# Reading the interface between a minibinder and a stress-response A/B barrel protein

The target was a stress-response A/B barrel domain-containing protein from Methanocorpusculum, possibly just one domain of it. Its binding site consisted of helical surface and adjoining loops, mixing nonpolar and charged side chains.

Target sequence: MIKHLVLFKLKDPASAEETRDMLLSMKGVVEQIREIEVGIDYAHTERSFDVALSVIVDDEDALRGYAEHPYHIDPVKKYVRSVSEKSVTADYYI

Starting 92-residue minibinder: SLEEEEDKRLIKEIEKLFVEIEKLIKETLEFYKQGEKEKVVELFKILRKKVRELFKKARKVKFLSKPIKIRAGYIMLDKVSLKEAISPVLNQ

Computed backbone of the complex, before any changes:
């Protein structure tokens, strides 16, 4: 299985709860998602991001299906792009 | 079961919120076009509360259908799009 991690730095940290709700809305809609977790940073340090996404998919084909899923693209990615300053990712086998 | 009855009640409330939110979005844009700055700010505050309520209720439903989840997602995007459109009034 593959874990897909994303850390989002938001333009406004006050958007964190809405961003979490939007990301979690993919559960049961994007069928490639085996597991999904979204966390909101509590520490707010210089190195901190604001929202953390963890998605587990079966394999690289499923990760591609997730990335290309119509609902992931619109409205989820459109929303997240509108409120995010930057993001970083890590993808690894588990 | 008691869980199914609770889900049915929550889904009815969610569907009512969809209608109210869509109406608020239209009304807020209308007041913005008219230059009614105080009404825009007031209605947008109410809209934010109702969208938060919508997602809070959606999280409580155990078996929420895909069409309802998808519509909730578009509602959240529509709220952000509205915020951007009326931002001159909100940033004062």
């Amino acid at each position: 299985m593959i874990k897909h991690l994303v850390l989002f730095k938001l333009k406004d940290p006050a958007s964190a709860e809405e961003t979490r709700d939007m990301l979690l809305s993919m559960k049961g809609v994007v069928e490639q998602i085996r597991e999904i977790e979204v966390g909101i940073d509590y520490a707010h340090t210089e190195r901190s991001f604001d929202v953390a996404l963890s998605v587990i998919v079966d394999d690289e084909d499923a990760l591609r299906g997730y990335a290309e899923h119509p609902y992931h693209i619109d409205p989820v990615k459109k929303y997240v792009r509108s409120v995010s300053e930057k993001s970083v990712t890590a993808d690894y086998y588990i | 079961s008691l869980e199914e009855e609770e889900d049915k009640r929550l889904i009815k409330e969610i569907e009512k919120l969809f209608v109210e939110i869509e109406k608020l979005i239209k009304e807020t844009l209308e007041f913005y076009k008219q230059g009614e700055k105080e009404k825009v700010v007031e209605l947008f505050k109410i809209l934010r509360k109702k969208v938060r309520e919508l997602f809070k209720k959606a999280r409580k439903v155990k078996f929420l259908s895909k069409p309802i989840k998808i519509r909730a997602g578009y509602i959240m995007l529509d709220k952000v799009s509205l915020k951007e459109a009326i931002s001159p009034v909100l940033n004062q």

None of these binders was made or assayed, so every structure and binding effect is a prediction.

At the start, binder helix 3 lay across target M22, V29, Y71, P75 and Y79, while helix 2 approached target R20 and D21. A script chose the substitutions, and each mutant was built on and compared with the incumbent, the best design so far.

## Helix 3 and the helix 2 flank

The first substitution, K83R, changed a helix 3 lysine with no consistent target contact. Predicted affinity was essentially unchanged, and the lysine stayed. Arginine found no partner either, which probably explained the indifference.

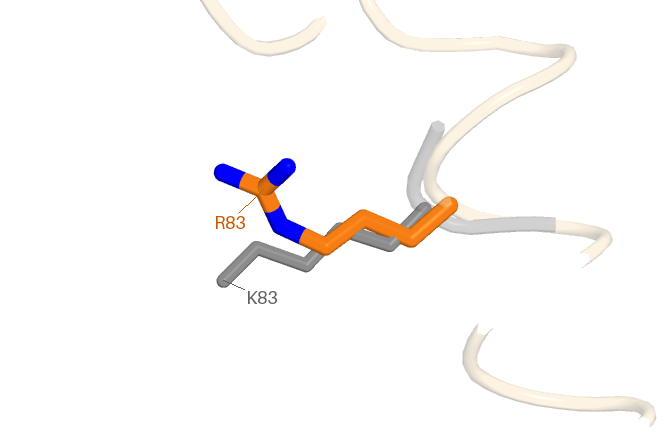
K83R, with the old side chain gray and the new one orange; target residues, blue in these close-ups, are too distant to appear. The close-ups each come from a single predicted structure, whose polar contacts are dashed; the text follows the consensus of the predictions, so the two can differ.

L77W enlarged a helix 3 leucine that rested against target P75, K78 and Y79. The mutant was predicted to bind better and became the incumbent. Tryptophan touched target K78, Y79 and S82, its broad ring plausibly covering more of that surface. On binder helix 2, R48 gained a salt bridge to target E18, and R52 gained packing and a salt bridge with target E17.

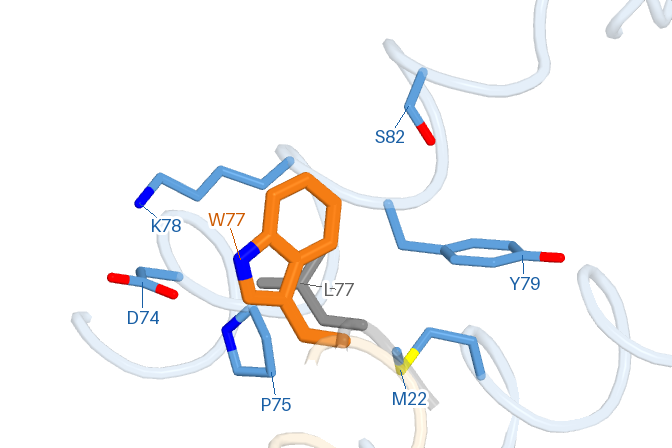
L77W among target residues including P75, K78, Y79 and S82.

On helix 2, R59F replaced an arginine that paired with target D21, touched L24 and sat near the like-charged R20. Predicted affinity fell sharply. No reliable binding arrangement emerged, leaving the cause uncertain, although an aromatic ring may have suited this charged edge poorly.

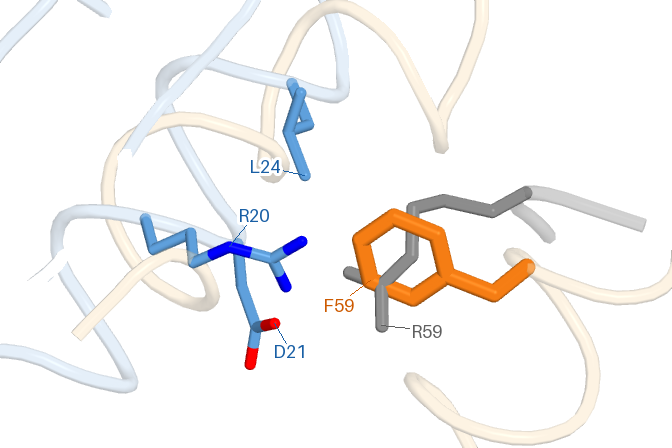
R59F overlaid on the earlier pose, beside target R20, D21 and L24.

E84L put leucine in place of a helix 3 glutamate that had no lasting contact with the target. This mutant was predicted to bind much worse and could not be placed with confidence. The interface contacts did not explain why.

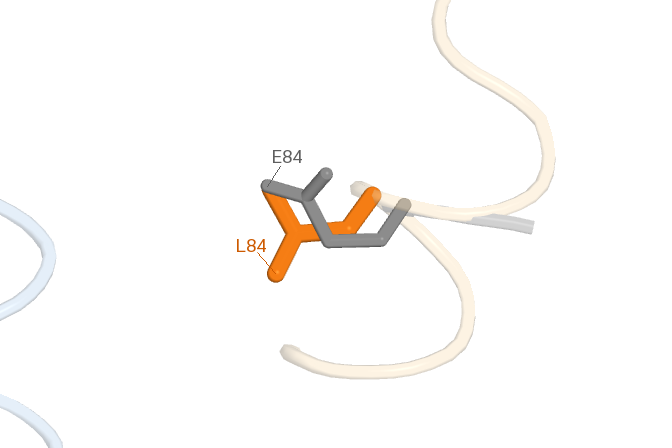
E84L overlaid on the earlier pose, with no target residue in range.

## Helix 3 facing target Y79 and E18

W77D exchanged the tryptophan lying against target K78, Y79 and S82 for aspartate. The substitution was predicted to impair binding severely, and the modelled complex became unreliable. A short, charged side chain probably could not replace the ring's packing, even with a target lysine nearby.

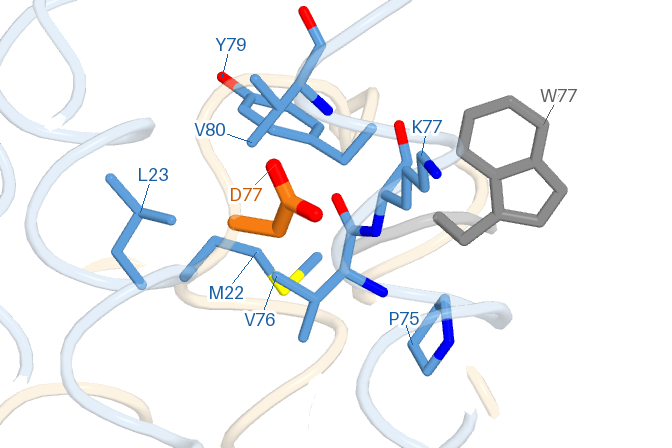
W77D overlaid on the earlier pose, near target M22, P75 and Y79.

Binder K79 formed a salt bridge with target E18, and K79H made it a histidine. Predicted affinity fell steeply. Histidine only grazed E18, while binder R52 lost its hold on target E17 and binder F55 left target M22. Being shorter and mostly neutral, histidine was probably a poor partner for the glutamate.

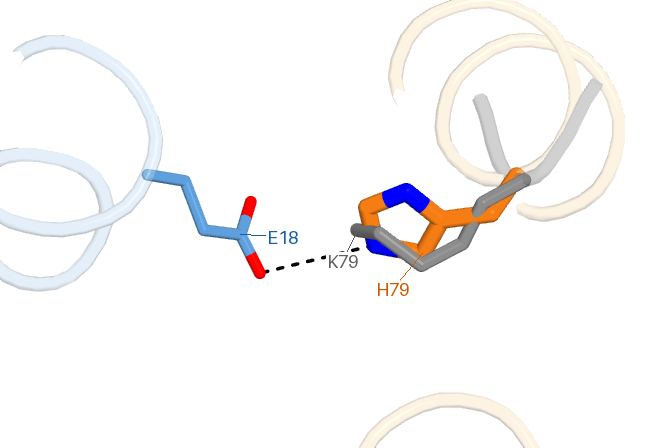
K79H beside target E18.

## Helix 3 from target V29 to P75 and M22

K66T shortened a binder lysine that leaned on target V29. The mutant was predicted to bind worse. Threonine kept that contact and added a hydrogen bond to the backbone of target G28, but binder R52 stopped packing against target E17. These changes did not clearly account for the decline, though they showed that an extra hydrogen bond need not help.

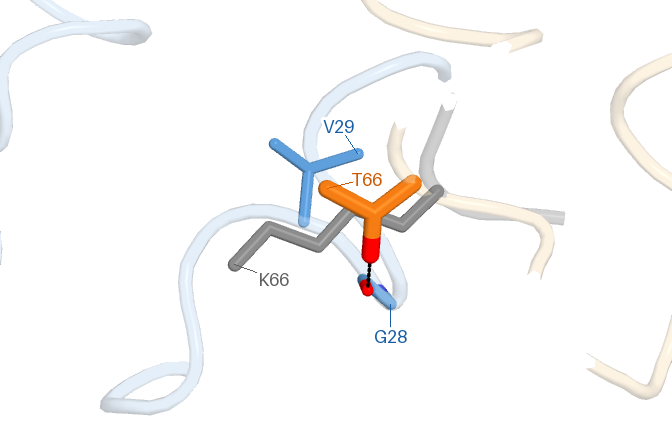
K66T next to target G28 and V29.

K69V replaced a lysine that hydrogen-bonded to the backbone of target K27, touched V29, and bonded through its own backbone to target Y71. Predicted affinity fell. Valine lay against target S25 and V29 with neither hydrogen bond, and binder R59 lost contact with target L24. Lysine's reach and polar tip probably mattered at this loop.

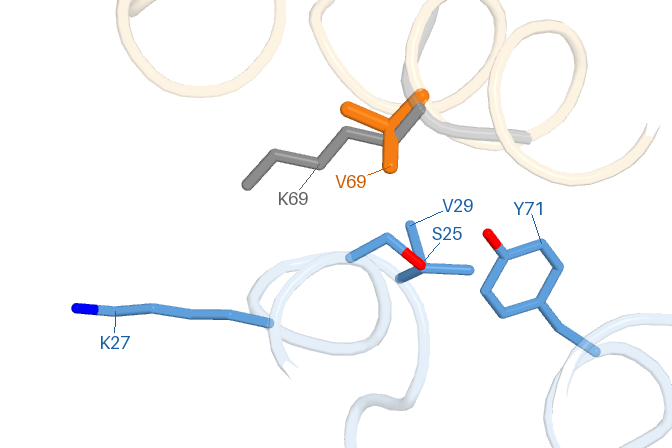
K69V with target S25, K27, V29 and Y71.

G73I added a branched side chain where the binder's glycine just brushed target M22, Y71 and P75. It was predicted to impair binding greatly, and no convincing docked position remained. Glycine's sparse contacts may have concealed a tight fit, with the missing side chain letting the helix sit close.

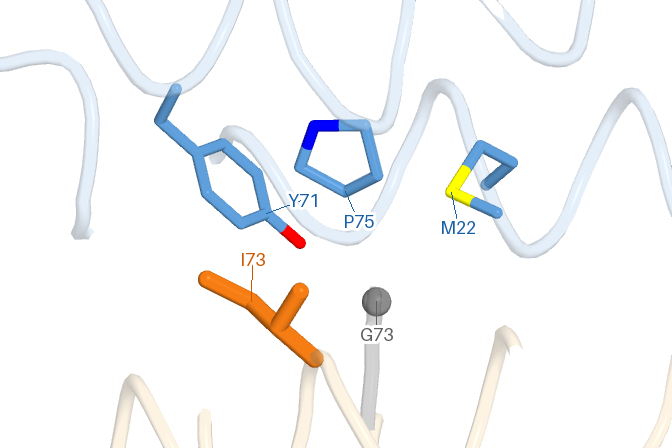
G73I facing target M22, Y71 and P75.

Y74F removed the hydroxyl from a binder tyrosine that packed against target D74 and P75 and hydrogen-bonded to the D74 backbone. The mutant was predicted to bind far worse, with its placement uncertain. Since phenylalanine kept the ring, the hydroxyl's bond was likely an important anchor.

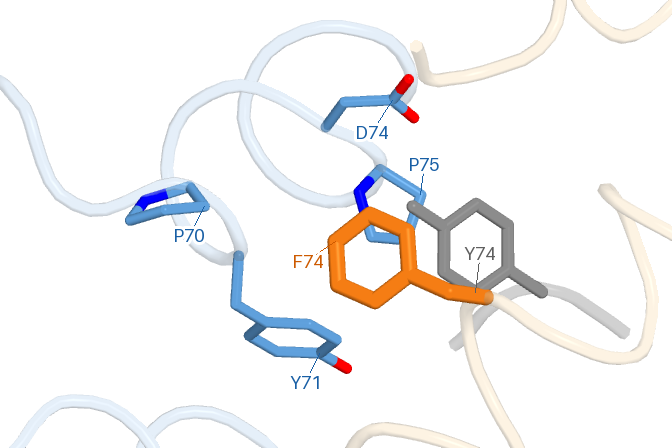
Y74F overlaid on the earlier pose, with target P70, Y71, D74 and P75.

M76R introduced arginine where methionine nestled among target E18, M22 and Y79. Predicted affinity fell a long way, and no dependable complex was obtained. Despite the nearby glutamate, tucking a charge between largely nonpolar side chains was probably too costly.

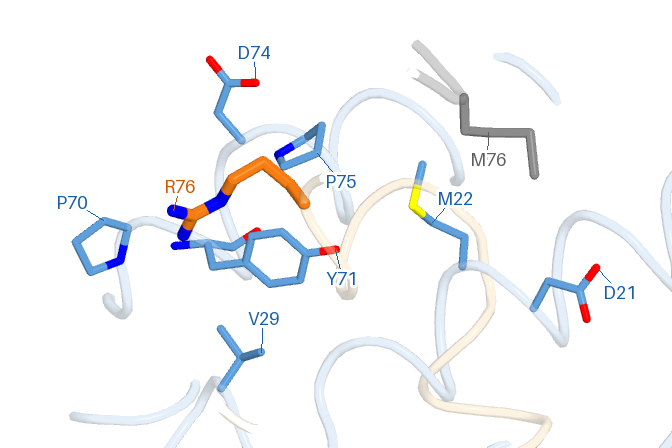
M76R overlaid on the earlier pose, near target D21, M22, Y71 and P75.

I70L swapped the isoleucine touching target V29 and Y71 for its isomer. This was predicted to impair binding heavily. Leucine retained both partners, yet binder R48 lost its salt bridge to target E18 and binder F55 lost target M22. The different branching may have shifted how the binder sat.

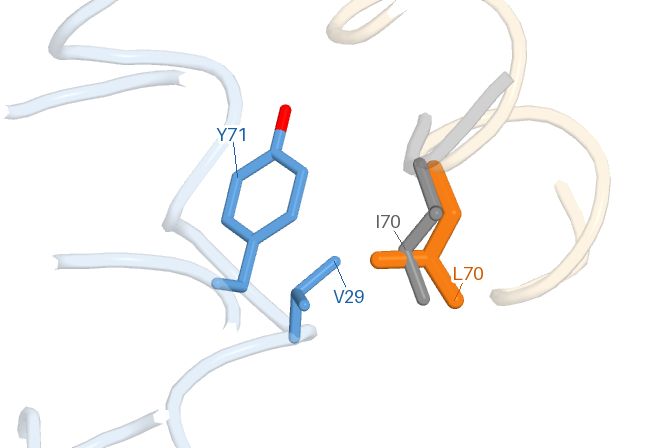
I70L against target V29 and Y71.

## The charged flank and the surface around target Y79

R59E reversed the charge of the binder arginine beside target R20, D21 and L24. Predicted affinity held about level, so the incumbent stayed. Glutamate made no persistent contact, suggesting that the salt bridge to D21 was dispensable and that its loss alone could not explain R59F.

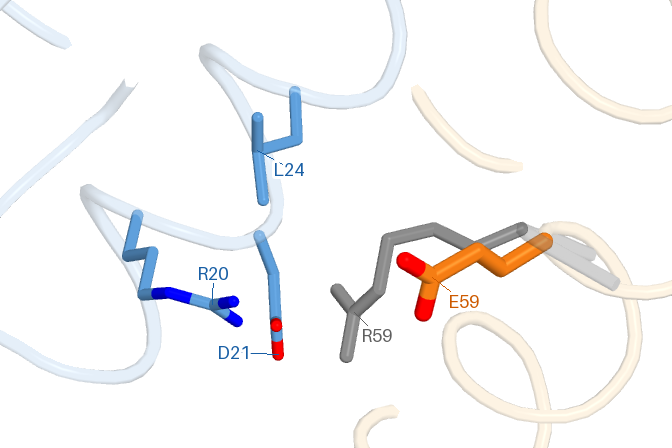
R59E near target R20, D21 and L24.

V80Q replaced a helix 3 valine that touched target Y79. Predicted affinity rose, and this mutant, carrying L77W+V80Q, became the incumbent. Glutamine touched the same tyrosine, so the contacts offered no clear explanation. A longer, polar side chain may have suited the interface rim, and glutamine generally favors helices more than valine does.

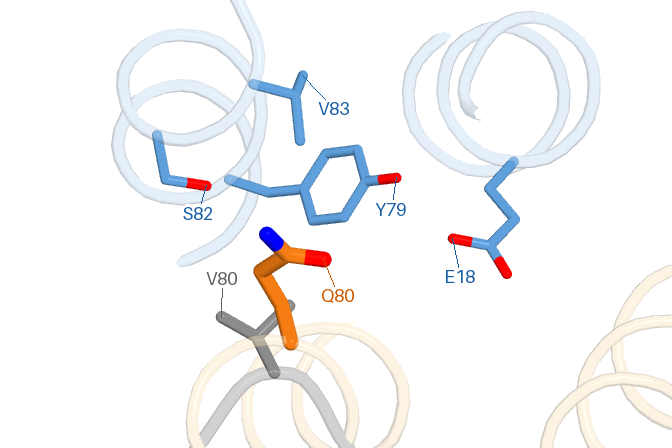
V80Q with target E18, Y79, S82 and V83.

M76Y placed tyrosine at the methionine that contacted target E18, M22 and Y79. The mutant was predicted to bind much worse and had no trustworthy bound position. Together with M76R, this suggested a spot suited to a flexible, nonpolar chain, with little tolerance for charge or a rigid ring.

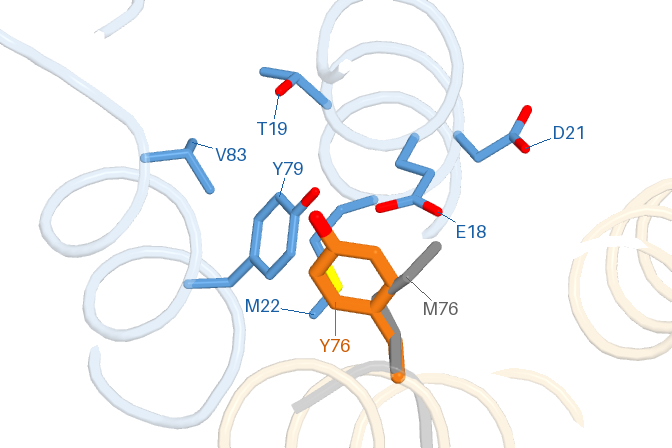
M76Y overlaid on the earlier pose, near target E18, M22 and Y79.

## The binder's tail and the interface edge

Q92M changed the binder's terminal loop residue, which had no regular target partner. Predicted affinity fell. Methionine also stayed clear of the target, but the salt bridge from binder R48 to target E18 disappeared, as did the contact between binder F55 and target S25. Any effect was presumably indirect.

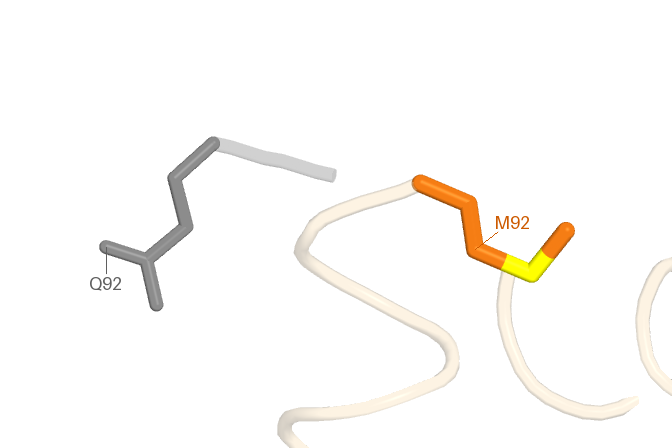
Q92M with the old binder overlaid on the new pose and no target residue in range.

R59E came up again, now alongside Q80, replacing an arginine still paired with target D21 and close to R20. The mutant was predicted to bind about as well as the incumbent and was not kept. Glutamate again lacked a stable contact, so the lost attraction and relieved repulsion may have cancelled out.

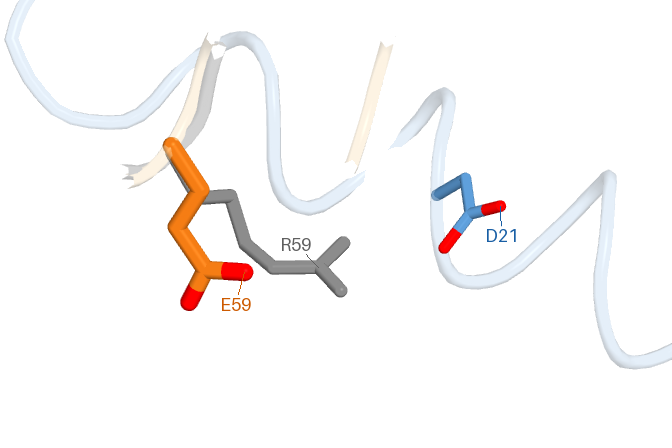
R59E beside target D21.

## Around target E18 and K78

K79Y substituted tyrosine for the binder lysine paired with target E18. Predicted affinity barely moved, and the incumbent remained. Tyrosine packed against and hydrogen-bonded to E18, binder K83 gained a salt bridge to it as R48 lost one, and binder Q80 reached target V83. Unlike histidine, tyrosine kept E18 engaged, which probably helped offset the missing charge.

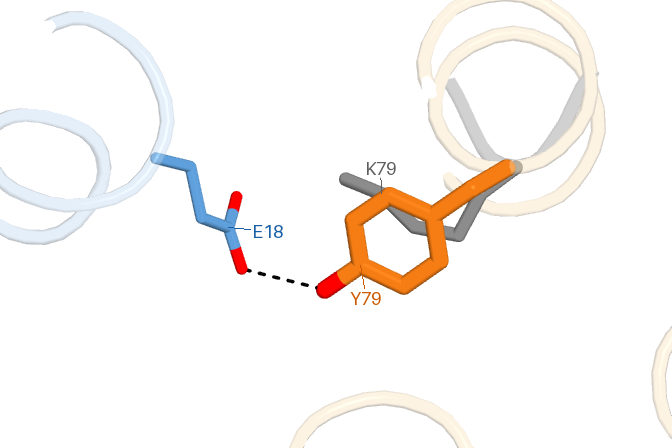
K79Y beside target E18.

W77E put glutamate in place of the tryptophan then covering target P75, K78, Y79 and S82. It was predicted to impair binding drastically, leaving no credible arrangement to inspect. As with aspartate, trading a broad nonpolar surface for a negative charge was the likely problem.

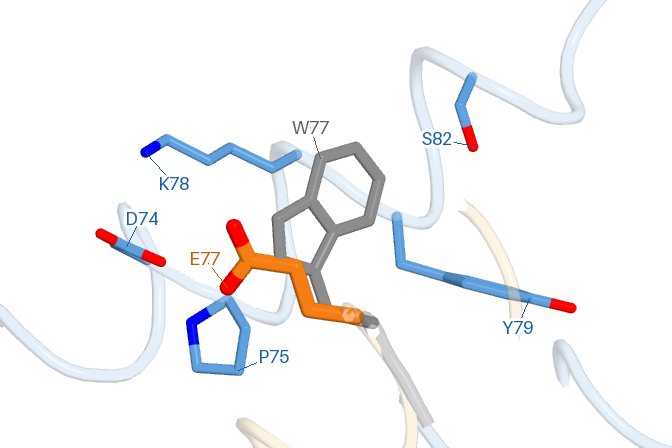
W77E overlaid on the earlier pose, with target D74, P75, K78, Y79 and S82.

## The interface as a whole

The best design carried L77W+V80Q and was predicted to bind far better than the starting minibinder.

Final sequence: SLEEEEDKRLIKEIEKLFVEIEKLIKETLEFYKQGEKEKVVELFKILRKKVRELFKKARKVKFLSKPIKIRAGYIMWDKQSLKEAISPVLNQ

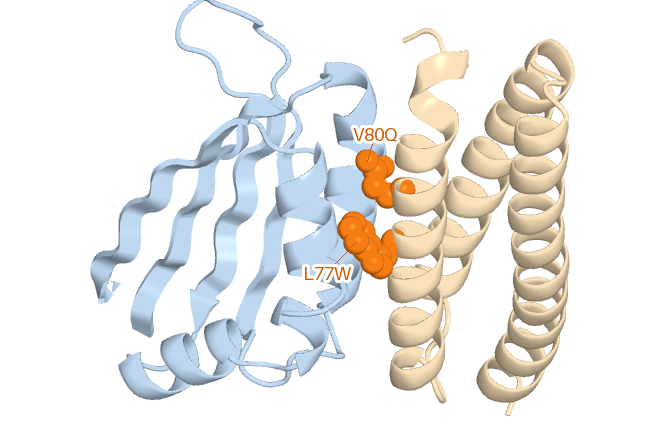
The final complex, with the target pale blue, the binder pale orange and the side chains that differ from the start as orange spheres.

The predictions favored a closely fitted helix 3 on the binder. Position 77 did best with tryptophan spread over target P75, K78, Y79 and S82, and position 80 preferred glutamine to valine. The rest of the favored face comprised flexible, nonpolar M76, beta-branched I70 and tiny G73. Binder K66 and K69 laid long side chains against target V29, while K69 and Y74 supplied hydrogen bonds to the target backbone.

At binder position 79, the predictions favored a side chain able to engage target E18, whether lysine or tyrosine. On helix 2, F55 provided packing and R48 a salt bridge, though neither was varied, and position 59 accepted either charge.

The predictions argued against acids at binder position 77, arginine or tyrosine at 76, bulk at 73, histidine at 79, phenylalanine at 59 and short replacements at 66 or 69. They also disfavored the seemingly conservative I70L and Y74F, and nonpolar substitutions at 84 and 92, even though those two positions lay outside the contact surface.